Design notes on a helical minibinder for a SnoaL-like domain-containing protein

The target is a SnoaL-like domain-containing protein; the chain used may be one domain of it. The binder is a 94-residue helical minibinder. Everything said here about structure or binding is computed, and none of it has been measured.

Target sequence: MPSSPEETLRRMLDLMLVKDTDAAADLWAEDGVAEFPFAVGTSPRLVTGRDAIRVYLGRLPGVLDMREVPAITVHHMENPDTVVAEFSATGRTLCTGEPYRLDYIAVITVQDGLITRYRDYWNPLATASATGTLPELLDALGTEVAR

Starting binder sequence: GFFDLTEEFLKEFKELFKDALKANENPVAVFDPFMNALLSLVNEFERQAKKTKDEEMRKKYKKNAKKIIKLARELQKLYKEHQEEEEKKKKKKQ

In silico complex, binder last:
């Protein structure tokens, strides 16, 4: 039996927690797509294809030290290939070592055991604060709205 | 997109990244935008590959996208090395 969307999400998160980002990328279809609707600044709104997704996932341990996913709530849809998941990730910032918590809503579609689409509604202000890049983000956004 | 990615360009880009890492107190503020820029460039080459009807140009765009992905993996390795060196400096000051 192919893995469900929920099982696939849990496995990807487990692999990211142990920093095996190459194995996490292998859960994606070759033409899989990651979307980031709330991305601002230099962050990509779209990453297309497993090769690019491998680069995207591979950078994450260098941005945040994610140590735990303490809660996942999964909402099942009429289409069984897609779920909406609410989850938290906790760990330590790399710049200061301070604890952080980030909350996510993700819409994940899995077909034949592989992720074909992942929409990640991550919080850009909270993430920039946790990565120590909030001044850079605020400066960039201030330039755009200075009117 | 119409440029060839030369080995000299790739080498100079890596040196720029390494220099920027040394100059900034928060290495994430360098690493993140460099990686985002490379991912954006991959997206552009893939977009151009889909749009063109010229098979030779399509192959060139796809090849360039793969070169940028390789460069991004190299930057990830350089970043990890930088972070390891910074940890050694912190331990020596203690």
């Amino acid at each position: 039996m192919p893995s469900s969307p929920e099982e696939t999400l849990r496995r990807m998160l487990d692999l990211m927690l142990v920093k095996d980002t190459d194995a996490a990328a292998d859960l994606w279809a070759e033409d899989g797509v990651a979307e980031f609707p709330f991305a601002v600044g230099t962050s990509p709104r779209l990453v297309t294809g497993r090769d690019a997704i491998r680069v995207y996932l591979g950078r994450l341990p260098g941005v945040l030290d994610m140590r735990e996913v303490p809660a996942i709530t999964v909402h099942h849809m009429e289409n069984p290939d897609t779920v909406v998941a609410e989850f938290s990730a906790t760990g330590r910032t790399l710049c200061t070592g301070e604890p952080y918590r980030l909350d996510y809503i993700a819409v994940i579609t899995v077909q034949d055991g592989l992720i074909t689409r992942y929409r990640d509604y991550w919080n850009p202000l909270a993430t920039a604060s946790a990565t120590g890049t909030l001044p850079e983000l605020l400066d960039a956004l201030g330039t755009e709205v200075a009117r | 997109g119409f440029f060839d990615l030369t080995e000299e360009f790739l080498k100079e880009f890596k040196e720029l990244f390494k220099d920027a890492l040394k100059a900034n107190e928060n290495p994430v503020a360098v690493f993140d935008p460099f990686m985002n820029a490379l991912l954006s460039l991959v997206n552009e080459f893939e977009r151009q590959a889909k749009k063109t009807k010229d098979e030779e140009m399509r192959k060139k765009y796809k090849k360039n996208a793969k070169k940028i992905i390789k460069l991004a993996r190299e930057l990830q390795k350089l970043y990890k090395e930088h972070q390891e060196e910074e940890e050694k400096k912190k331990k020596k000051k203690q």

The binder reaches the target mainly through its second and third helices. Helix 2 carries Val28, Ala29, Phe31, Asp32, Met35, Asn36, Leu39 and Asn43. These meet target Arg59, Gly62, Val63, Thr133 and Glu136 at one end, and the Thr42-Pro44 loop, Leu46, Ala52, Val55 and Tyr56 at the other. Helix 3 lays Ile69, Ala72, Arg73, Gln76 and Tyr79 along the target helix running from Asp51 to Gly62. The site is mixed: nonpolar patches lie beside charged residues and exposed backbone. Each round below edits the reference, meaning the best design so far, which at first is the starting binder.

1. The edit is glutamine 76 to isoleucine, in helix 3. In the reference, the Gln76 side chain hydrogen-bonds to the backbone of target Val55 and rests against target Gly58. The edited design is predicted to bind more tightly, and it becomes the reference. Ile76 gives up the hydrogen bond but lies against both Gly58 and Arg59 of the target. A likely reason is that a nonpolar side chain suits this close-packed spot better than an amide.

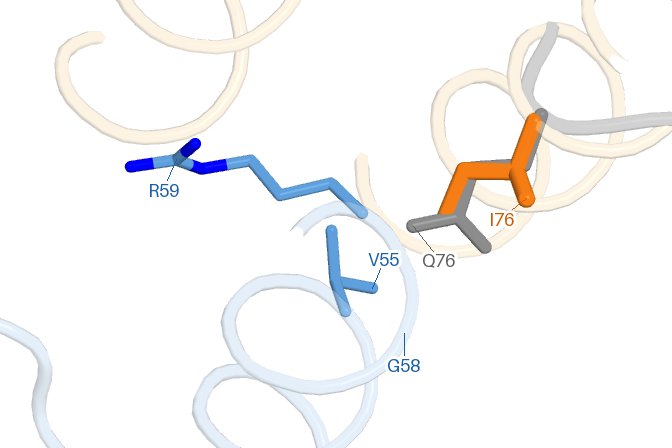
Glutamine 76 to isoleucine, old side chain gray and new one orange, with target Val55, Gly58 and Arg59 in blue. Each close-up shows one of several predicted models, with close polar atoms joined by dashes; some don't hold up in repeat predictions, and the text doesn't count them.

2. The edit is isoleucine 69 to valine, in helix 3. Ile69 packs against target Asp51. Computed binding stays about level, so the reference is kept. Val69 touches Asp51 and also Val55. Elsewhere, binder Asn36 gains a hydrogen bond to target Arg59, while Ile76 loses its contact with that arginine. The two side chains are both nonpolar and close in size, which may be why little changes.

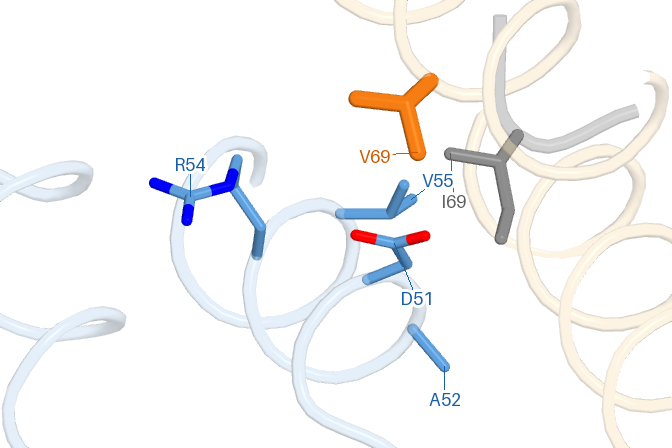
Isoleucine 69 to valine, with target Asp51, Ala52, Arg54 and Val55.

3. Four edits come together: asparagine 26 to lysine, serine 40 to asparagine, asparagine 43 to threonine and glutamate 46 to tyrosine. Asn26, in the loop before helix 2, hydrogen-bonds to the backbone of target Thr131 and Gly132; Asn43 does the same to Leu46. Ser40 only grazes target Thr42, and Glu46 has no lasting contact. The set is expected to be a stronger binder and becomes the reference. Lys26 keeps the Gly132 bond and adds a salt bridge to target Glu136. Asn40 bonds to the backbone of Thr42, Thr43 retains the Leu46 bond, and Tyr46 hydrogen-bonds to target Asp51. Binder Lys66 now pairs with Asp51 as well, though Asp32 loses its salt bridge with Arg59. Opposite charges at Lys26 and Glu136 probably help, but the four edits cannot be separated.

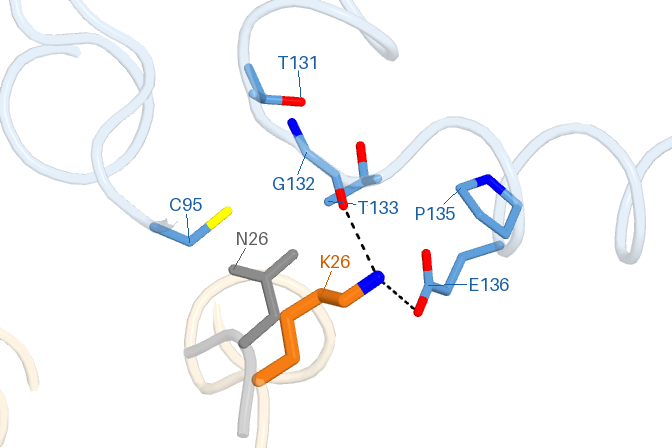
Asparagine 26 to lysine, near target Cys95, Thr131, Gly132, Thr133, Pro135 and Glu136.

4. The edits are leucine 39 to arginine and valine 42 to serine, both in helix 2. Leu39 sits among target Pro44, Val55 and Tyr56; Val42 lightly brushes target Ala52. By the model, this pair is far less likely to bind, and the reference stands. The prediction no longer places the binder reliably, so no new contacts can be read. A charged side chain is probably a poor fit for Leu39's largely nonpolar surroundings, although the serine may contribute.

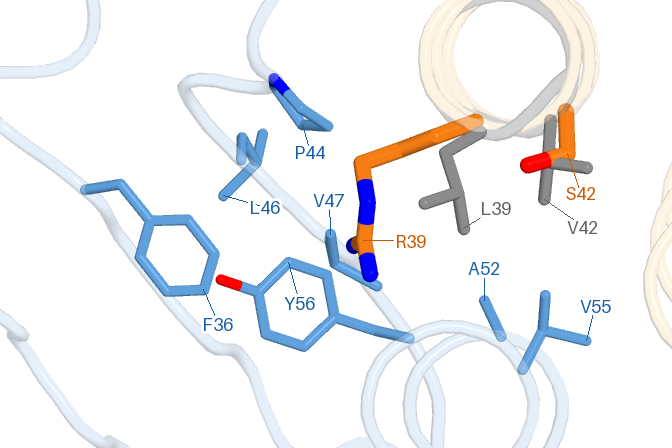
Leucine 39 to arginine and valine 42 to serine, laid onto the earlier design's pose, with target Phe36, Pro44, Leu46, Val47, Ala52, Val55 and Tyr56.

5. The edits are leucine 39 to aspartate and lysine 66 to glutamine. Leu39 has the nonpolar contacts just described, and Lys66, in helix 3, forms a salt bridge with target Asp51. Computed binding goes down sharply, and the reference is unchanged. Again the binder has no dependable position. The pair puts a charge where Leu39 was and removes the one facing Asp51; either change could plausibly hurt.

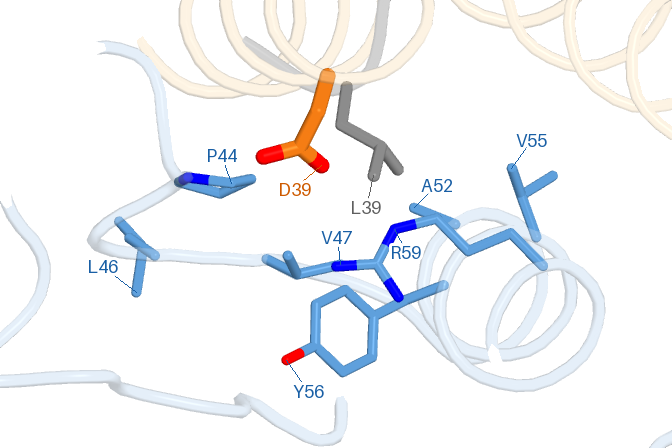
Leucine 39 to aspartate, laid onto the earlier design's pose, with target Pro44, Leu46, Val47, Ala52, Val55, Tyr56 and Arg59.

6. Four edits are made: methionine 35 to tyrosine, asparagine 40 to serine, valine 42 to serine and tyrosine 79 to glutamate. Met35 lies on target Arg59, Asn40 hydrogen-bonds to the backbone of Thr42, Val42 just reaches Ala52, and Tyr79 both packs on target Gly62 and hydrogen-bonds to its backbone. The model expects a much weaker binder, so the reference remains. With no trustworthy placement, the loss cannot be assigned to one edit; swapping Tyr79's aromatic ring for a charge is one plausible cause.

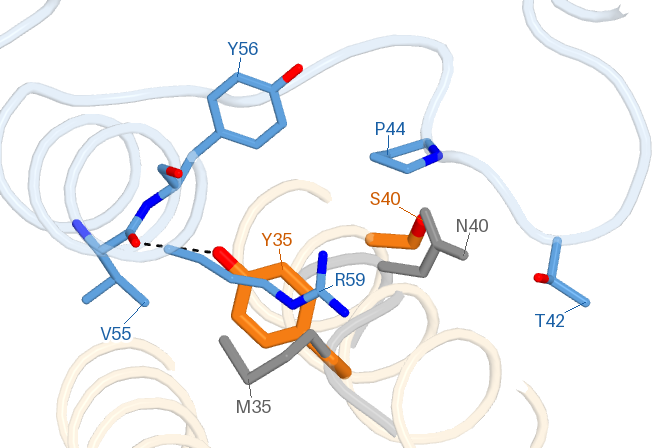
Methionine 35 to tyrosine and asparagine 40 to serine, with target Thr42, Pro44, Val55, Tyr56 and Arg59.

7. This set is leucine 39 to isoleucine, lysine 66 to arginine, alanine 72 to glutamate and arginine 73 to asparagine. Leu39 and Lys66 make the contacts already given. Ala72 packs on target Val55, while Arg73 pairs with target Asp22 but also lies near the like-charged Arg54. The design is predicted to bind far more weakly and is not carried forward. Its pose is lost too. The first two edits preserve nonpolar character and positive charge, so the glutamate beside Val55 or the loss of Arg73's charge may matter more, but nothing here isolates them.

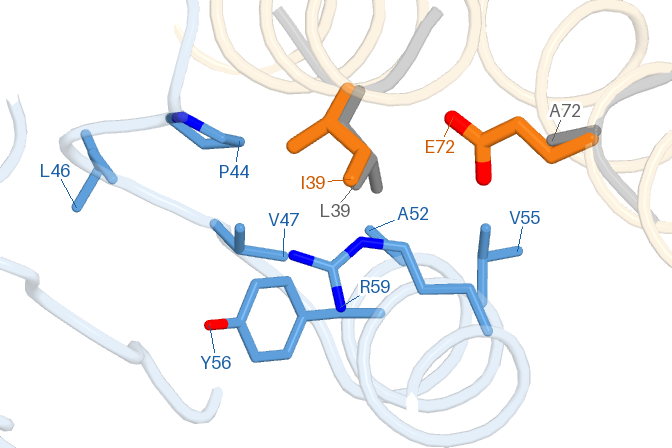
Leucine 39 to isoleucine and alanine 72 to glutamate, laid onto the earlier design's pose, with target Pro44, Leu46, Val47, Ala52, Val55, Tyr56 and Arg59.

8. The edits are lysine 26 to methionine, valine 28 to threonine, isoleucine 76 to threonine and tyrosine 79 to aspartate. Lys26 holds target Glu136 and the Gly132 backbone, Val28 packs on Val63 and Thr133, Ile76 covers Gly58 and Arg59, and Tyr79 engages Gly62. Computed binding falls a long way; the reference stays. No reliable contacts remain to compare. The set takes away a charge partner and makes three packed positions more polar, a combination likely to be costly.

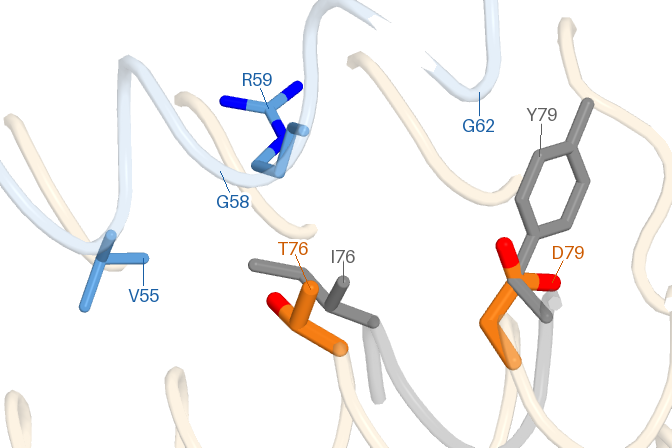
Isoleucine 76 to threonine and tyrosine 79 to aspartate, with target Val55, Gly58, Arg59 and Gly62.

9. The single edit is valine 28 to isoleucine, at the start of helix 2, where Val28 packs on target Val63 and Thr133. Predicted binding is essentially unchanged, and the reference is retained. Ile28 meets the same two residues, while Tyr79 loses its hydrogen bond to the Gly62 backbone. Both side chains are nonpolar, which probably explains the similar result.

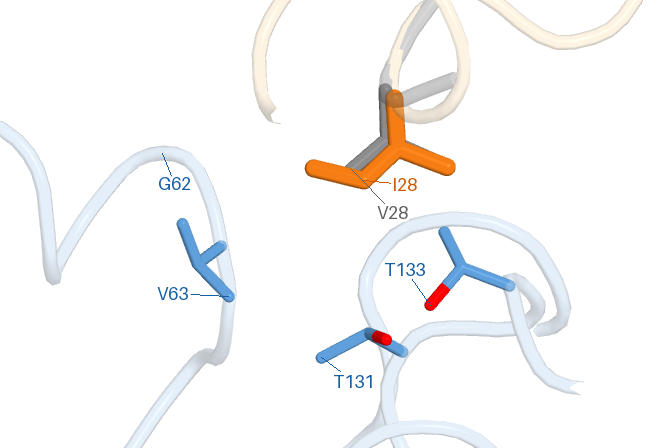
Valine 28 to isoleucine, with target Gly62, Val63, Thr131 and Thr133.

10. Four edits are combined: leucine 39 to glutamate, lysine 66 to proline, isoleucine 69 to glycine and isoleucine 76 to leucine. Leu39, Lys66 and Ile76 have the roles described above, and Ile69 packs on target Asp51 and Ala52. By the model, the result is much less likely to bind, leaving the reference in place. The binder's position is again uncertain. Proline tends to break a helix, so it may disturb helix 3 as a whole, but the other edits could share the blame.

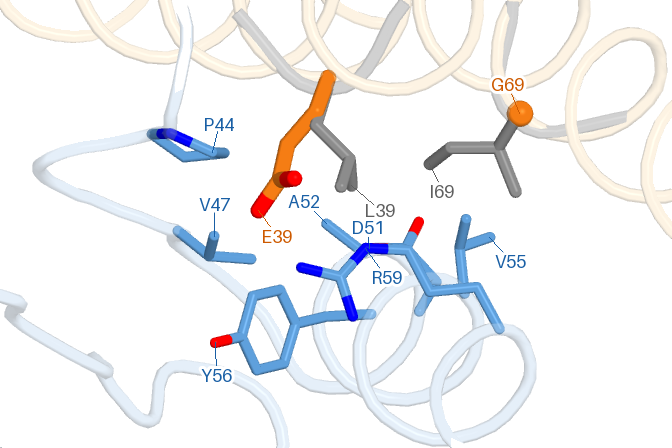
Leucine 39 to glutamate and isoleucine 69 to glycine, laid onto the earlier design's pose, with target Pro44, Val47, Asp51, Ala52, Val55, Tyr56 and Arg59.

11. The edits are alanine 29 to tyrosine, proline 33 to alanine, isoleucine 76 to valine and tyrosine 79 to aspartate. Ala29 packs on target Glu136, Pro33 only skims Thr42, and Ile76 and Tyr79 cover the stretch from Gly58 to Gly62. The set is expected to be a far weaker binder, and the reference does not change. No settled pose comes out. The bulk of Tyr29 and the charge of Asp79 are both reasonable suspects, but they cannot be told apart.

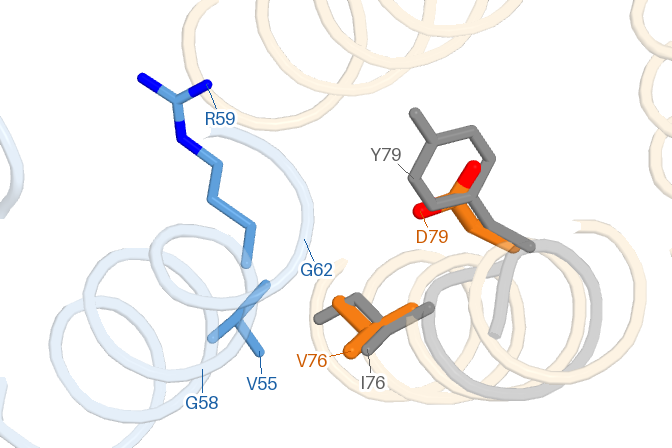
Isoleucine 76 to valine and tyrosine 79 to aspartate, with target Val55, Gly58, Arg59 and Gly62.

12. The edits are lysine 26 to tyrosine and proline 33 to valine. Lys26 has its salt bridge to target Glu136 and its bond to the Gly132 backbone; Pro33 barely meets Thr42. The pair is predicted to bind more weakly, so it is set aside. Here the binder is still placed, but neither new residue keeps a steady contact. Binder Val28 also leaves Thr133, and Arg73 loses target Asp22. Tyrosine has no positive charge to offer Glu136, a probable part of the loss.

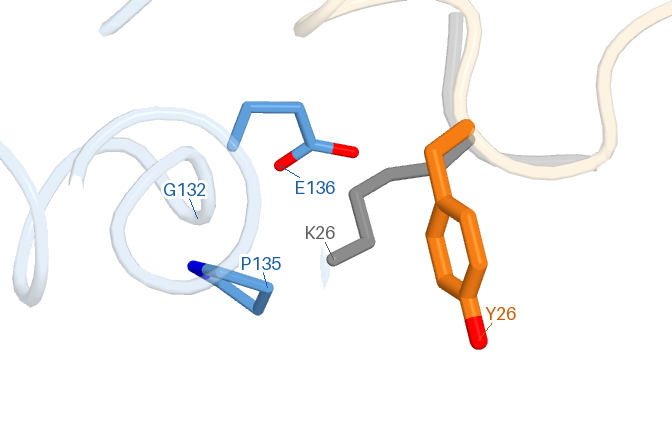
Lysine 26 to tyrosine, with target Gly132, Pro135 and Glu136.

13. The edits are leucine 16 to glutamate, in helix 1, and alanine 72 to glycine, in helix 3. Leu16 has no steady contact with the target, and Ala72 packs on target Val55. Computed binding goes up, and this design becomes the reference. Glu16 still makes no target contact, and Gly72 touches Val55 only faintly. The contacts therefore do not explain the gain, nor show which edit brings it.

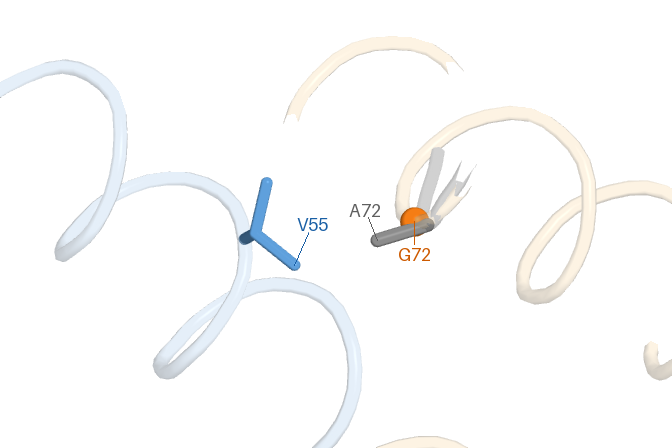
Alanine 72 to glycine, with target Val55.

14. Valine 28 to isoleucine is tried again, now on the new reference, where Val28 still packs on target Val63 and Thr133. The model sees no real difference, and the reference holds. Ile28 keeps both contacts, and Tyr79's hydrogen bond to the Gly62 backbone again disappears. As before, one nonpolar side chain seems to serve about as well as the other.

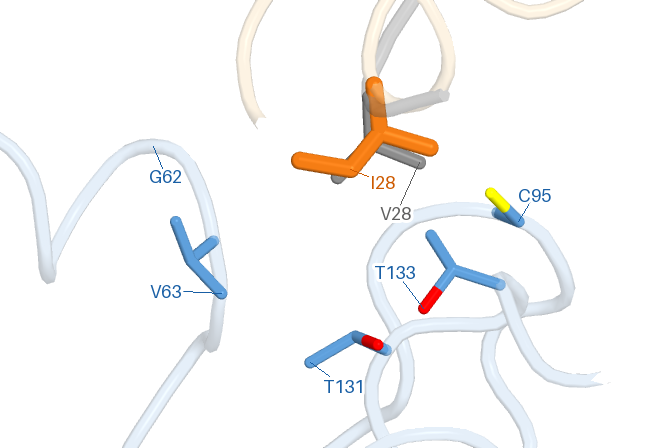
Valine 28 to isoleucine in the newer reference, with target Gly62, Val63, Cys95, Thr131 and Thr133.

15. The only edit is methionine 35 to arginine, in the middle of helix 2. Met35 packs on target Arg59. The edited binder is predicted to bind far more weakly, and the reference is kept. The pose is lost, and with a single edit the drop belongs to this position. Placing a positive charge beside the positively charged Arg59 likely causes repulsion.

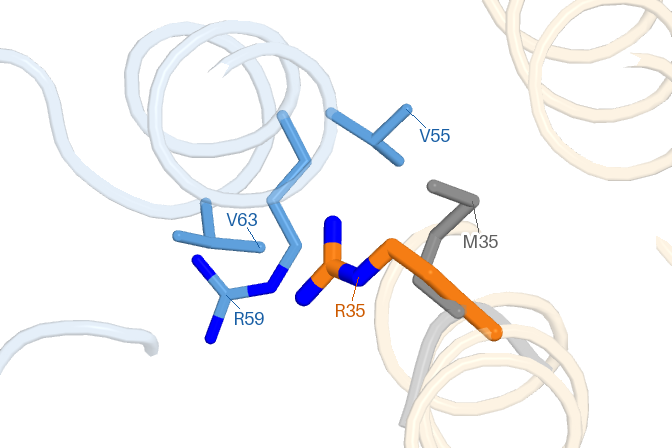
Methionine 35 to arginine, laid onto the earlier design's pose, with target Val55, Arg59 and Val63.

16. The edit is tyrosine 46 to tryptophan, near the end of helix 2. In the current reference, Tyr46 packs on target Thr48. Computed binding hardly moves, so the reference stays. Trp46 makes only slight contact with Thr48. Both residues are large and aromatic, and this edge position may simply tolerate either.

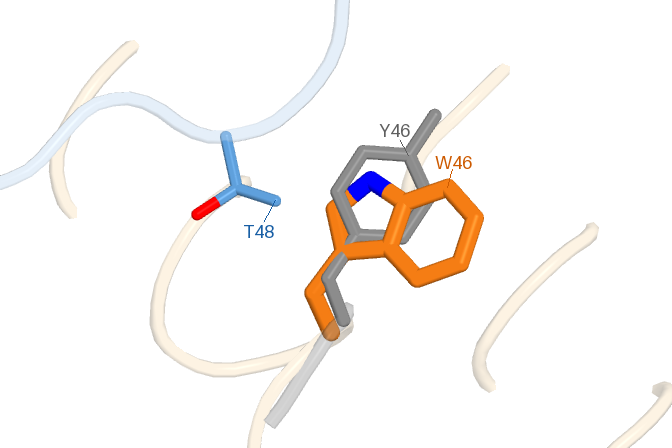
Tyrosine 46 to tryptophan, with target Thr48.

17. Four edits are made: alanine 29 to methionine, threonine 43 to serine, isoleucine 69 to leucine and tyrosine 79 to phenylalanine. Ala29 packs on target Glu136; Thr43 packs on Leu46 and hydrogen-bonds to its backbone; Ile69 covers Asp51, Ala52 and Val55; Tyr79 packs on and bonds to Gly62. The set is predicted to bind about as well as the reference, which is not replaced. Met29 adds Thr133, Ser43 keeps only the hydrogen bond, and Leu69 holds all three contacts. Phe79, lacking a hydroxyl, keeps only the packing. Small gains and losses may cancel.

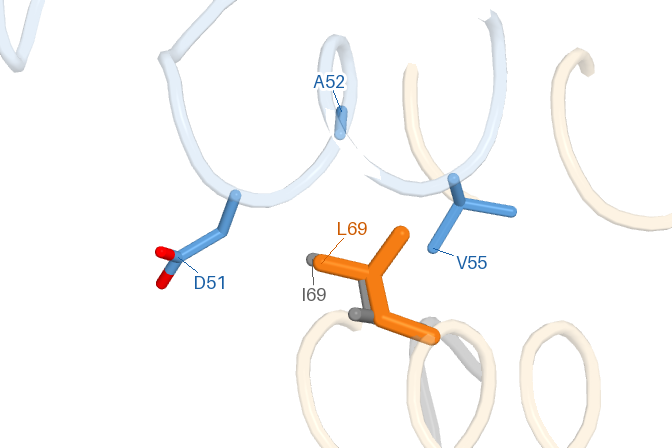
Isoleucine 69 to leucine, with target Asp51, Ala52 and Val55.

The best design overall is the one from round 13, predicted to bind far more tightly than the starting binder. It carries Glu16, Lys26, Asn40, Thr43, Tyr46, Gly72 and Ile76.

Final binder sequence: GFFDLTEEFLKEFKEEFKDALKANEKPVAVFDPFMNALLNLVTEFYRQAKKTKDEEMRKKYKKNAKKIIKLGRELIKLYKEHQEEEEKKKKKKQ

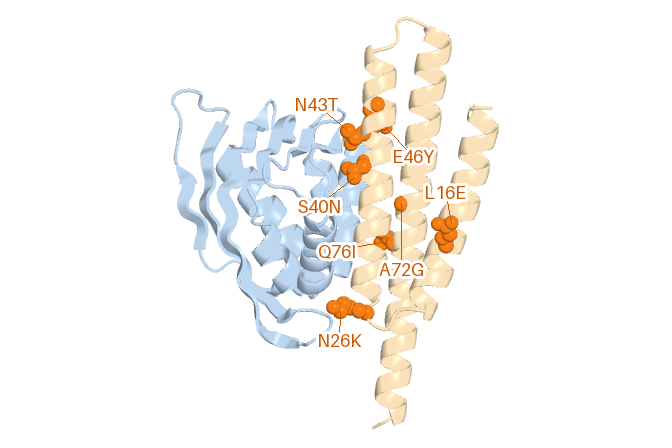
The whole final complex, target pale blue and binder pale orange, with side chains that differ from the start as orange spheres.

What this target wants from a binder, as far as the predictions go, is a nonpolar core with polar contacts at its edges. At position 76, isoleucine is favored over glutamine, against target Gly58 and Arg59. Position 28 accepts valine or isoleucine, and position 69 seems to accept isoleucine, valine or leucine. Leu39 fills a mostly nonpolar place by Pro44, Val55 and Tyr56; every set that changes it loses the pose, even one with isoleucine, though other edits are always present. Position 35 should stay uncharged, since arginine alone is enough to undo the predicted complex beside Arg59.

Around this core, the predictions favor lysine at 26, facing Glu136, and are consistent with lysine at 66, facing Asp51. Asparagine at 40 and threonine or serine at 43 can hydrogen-bond to exposed target backbone. An aromatic residue fits at 46 and 79; acidic residues at 79 appear only in sets that fail, so they are best avoided. At 72, glycine belongs to an improved pair and glutamate to a failed set, which hints at keeping this position small without proving it.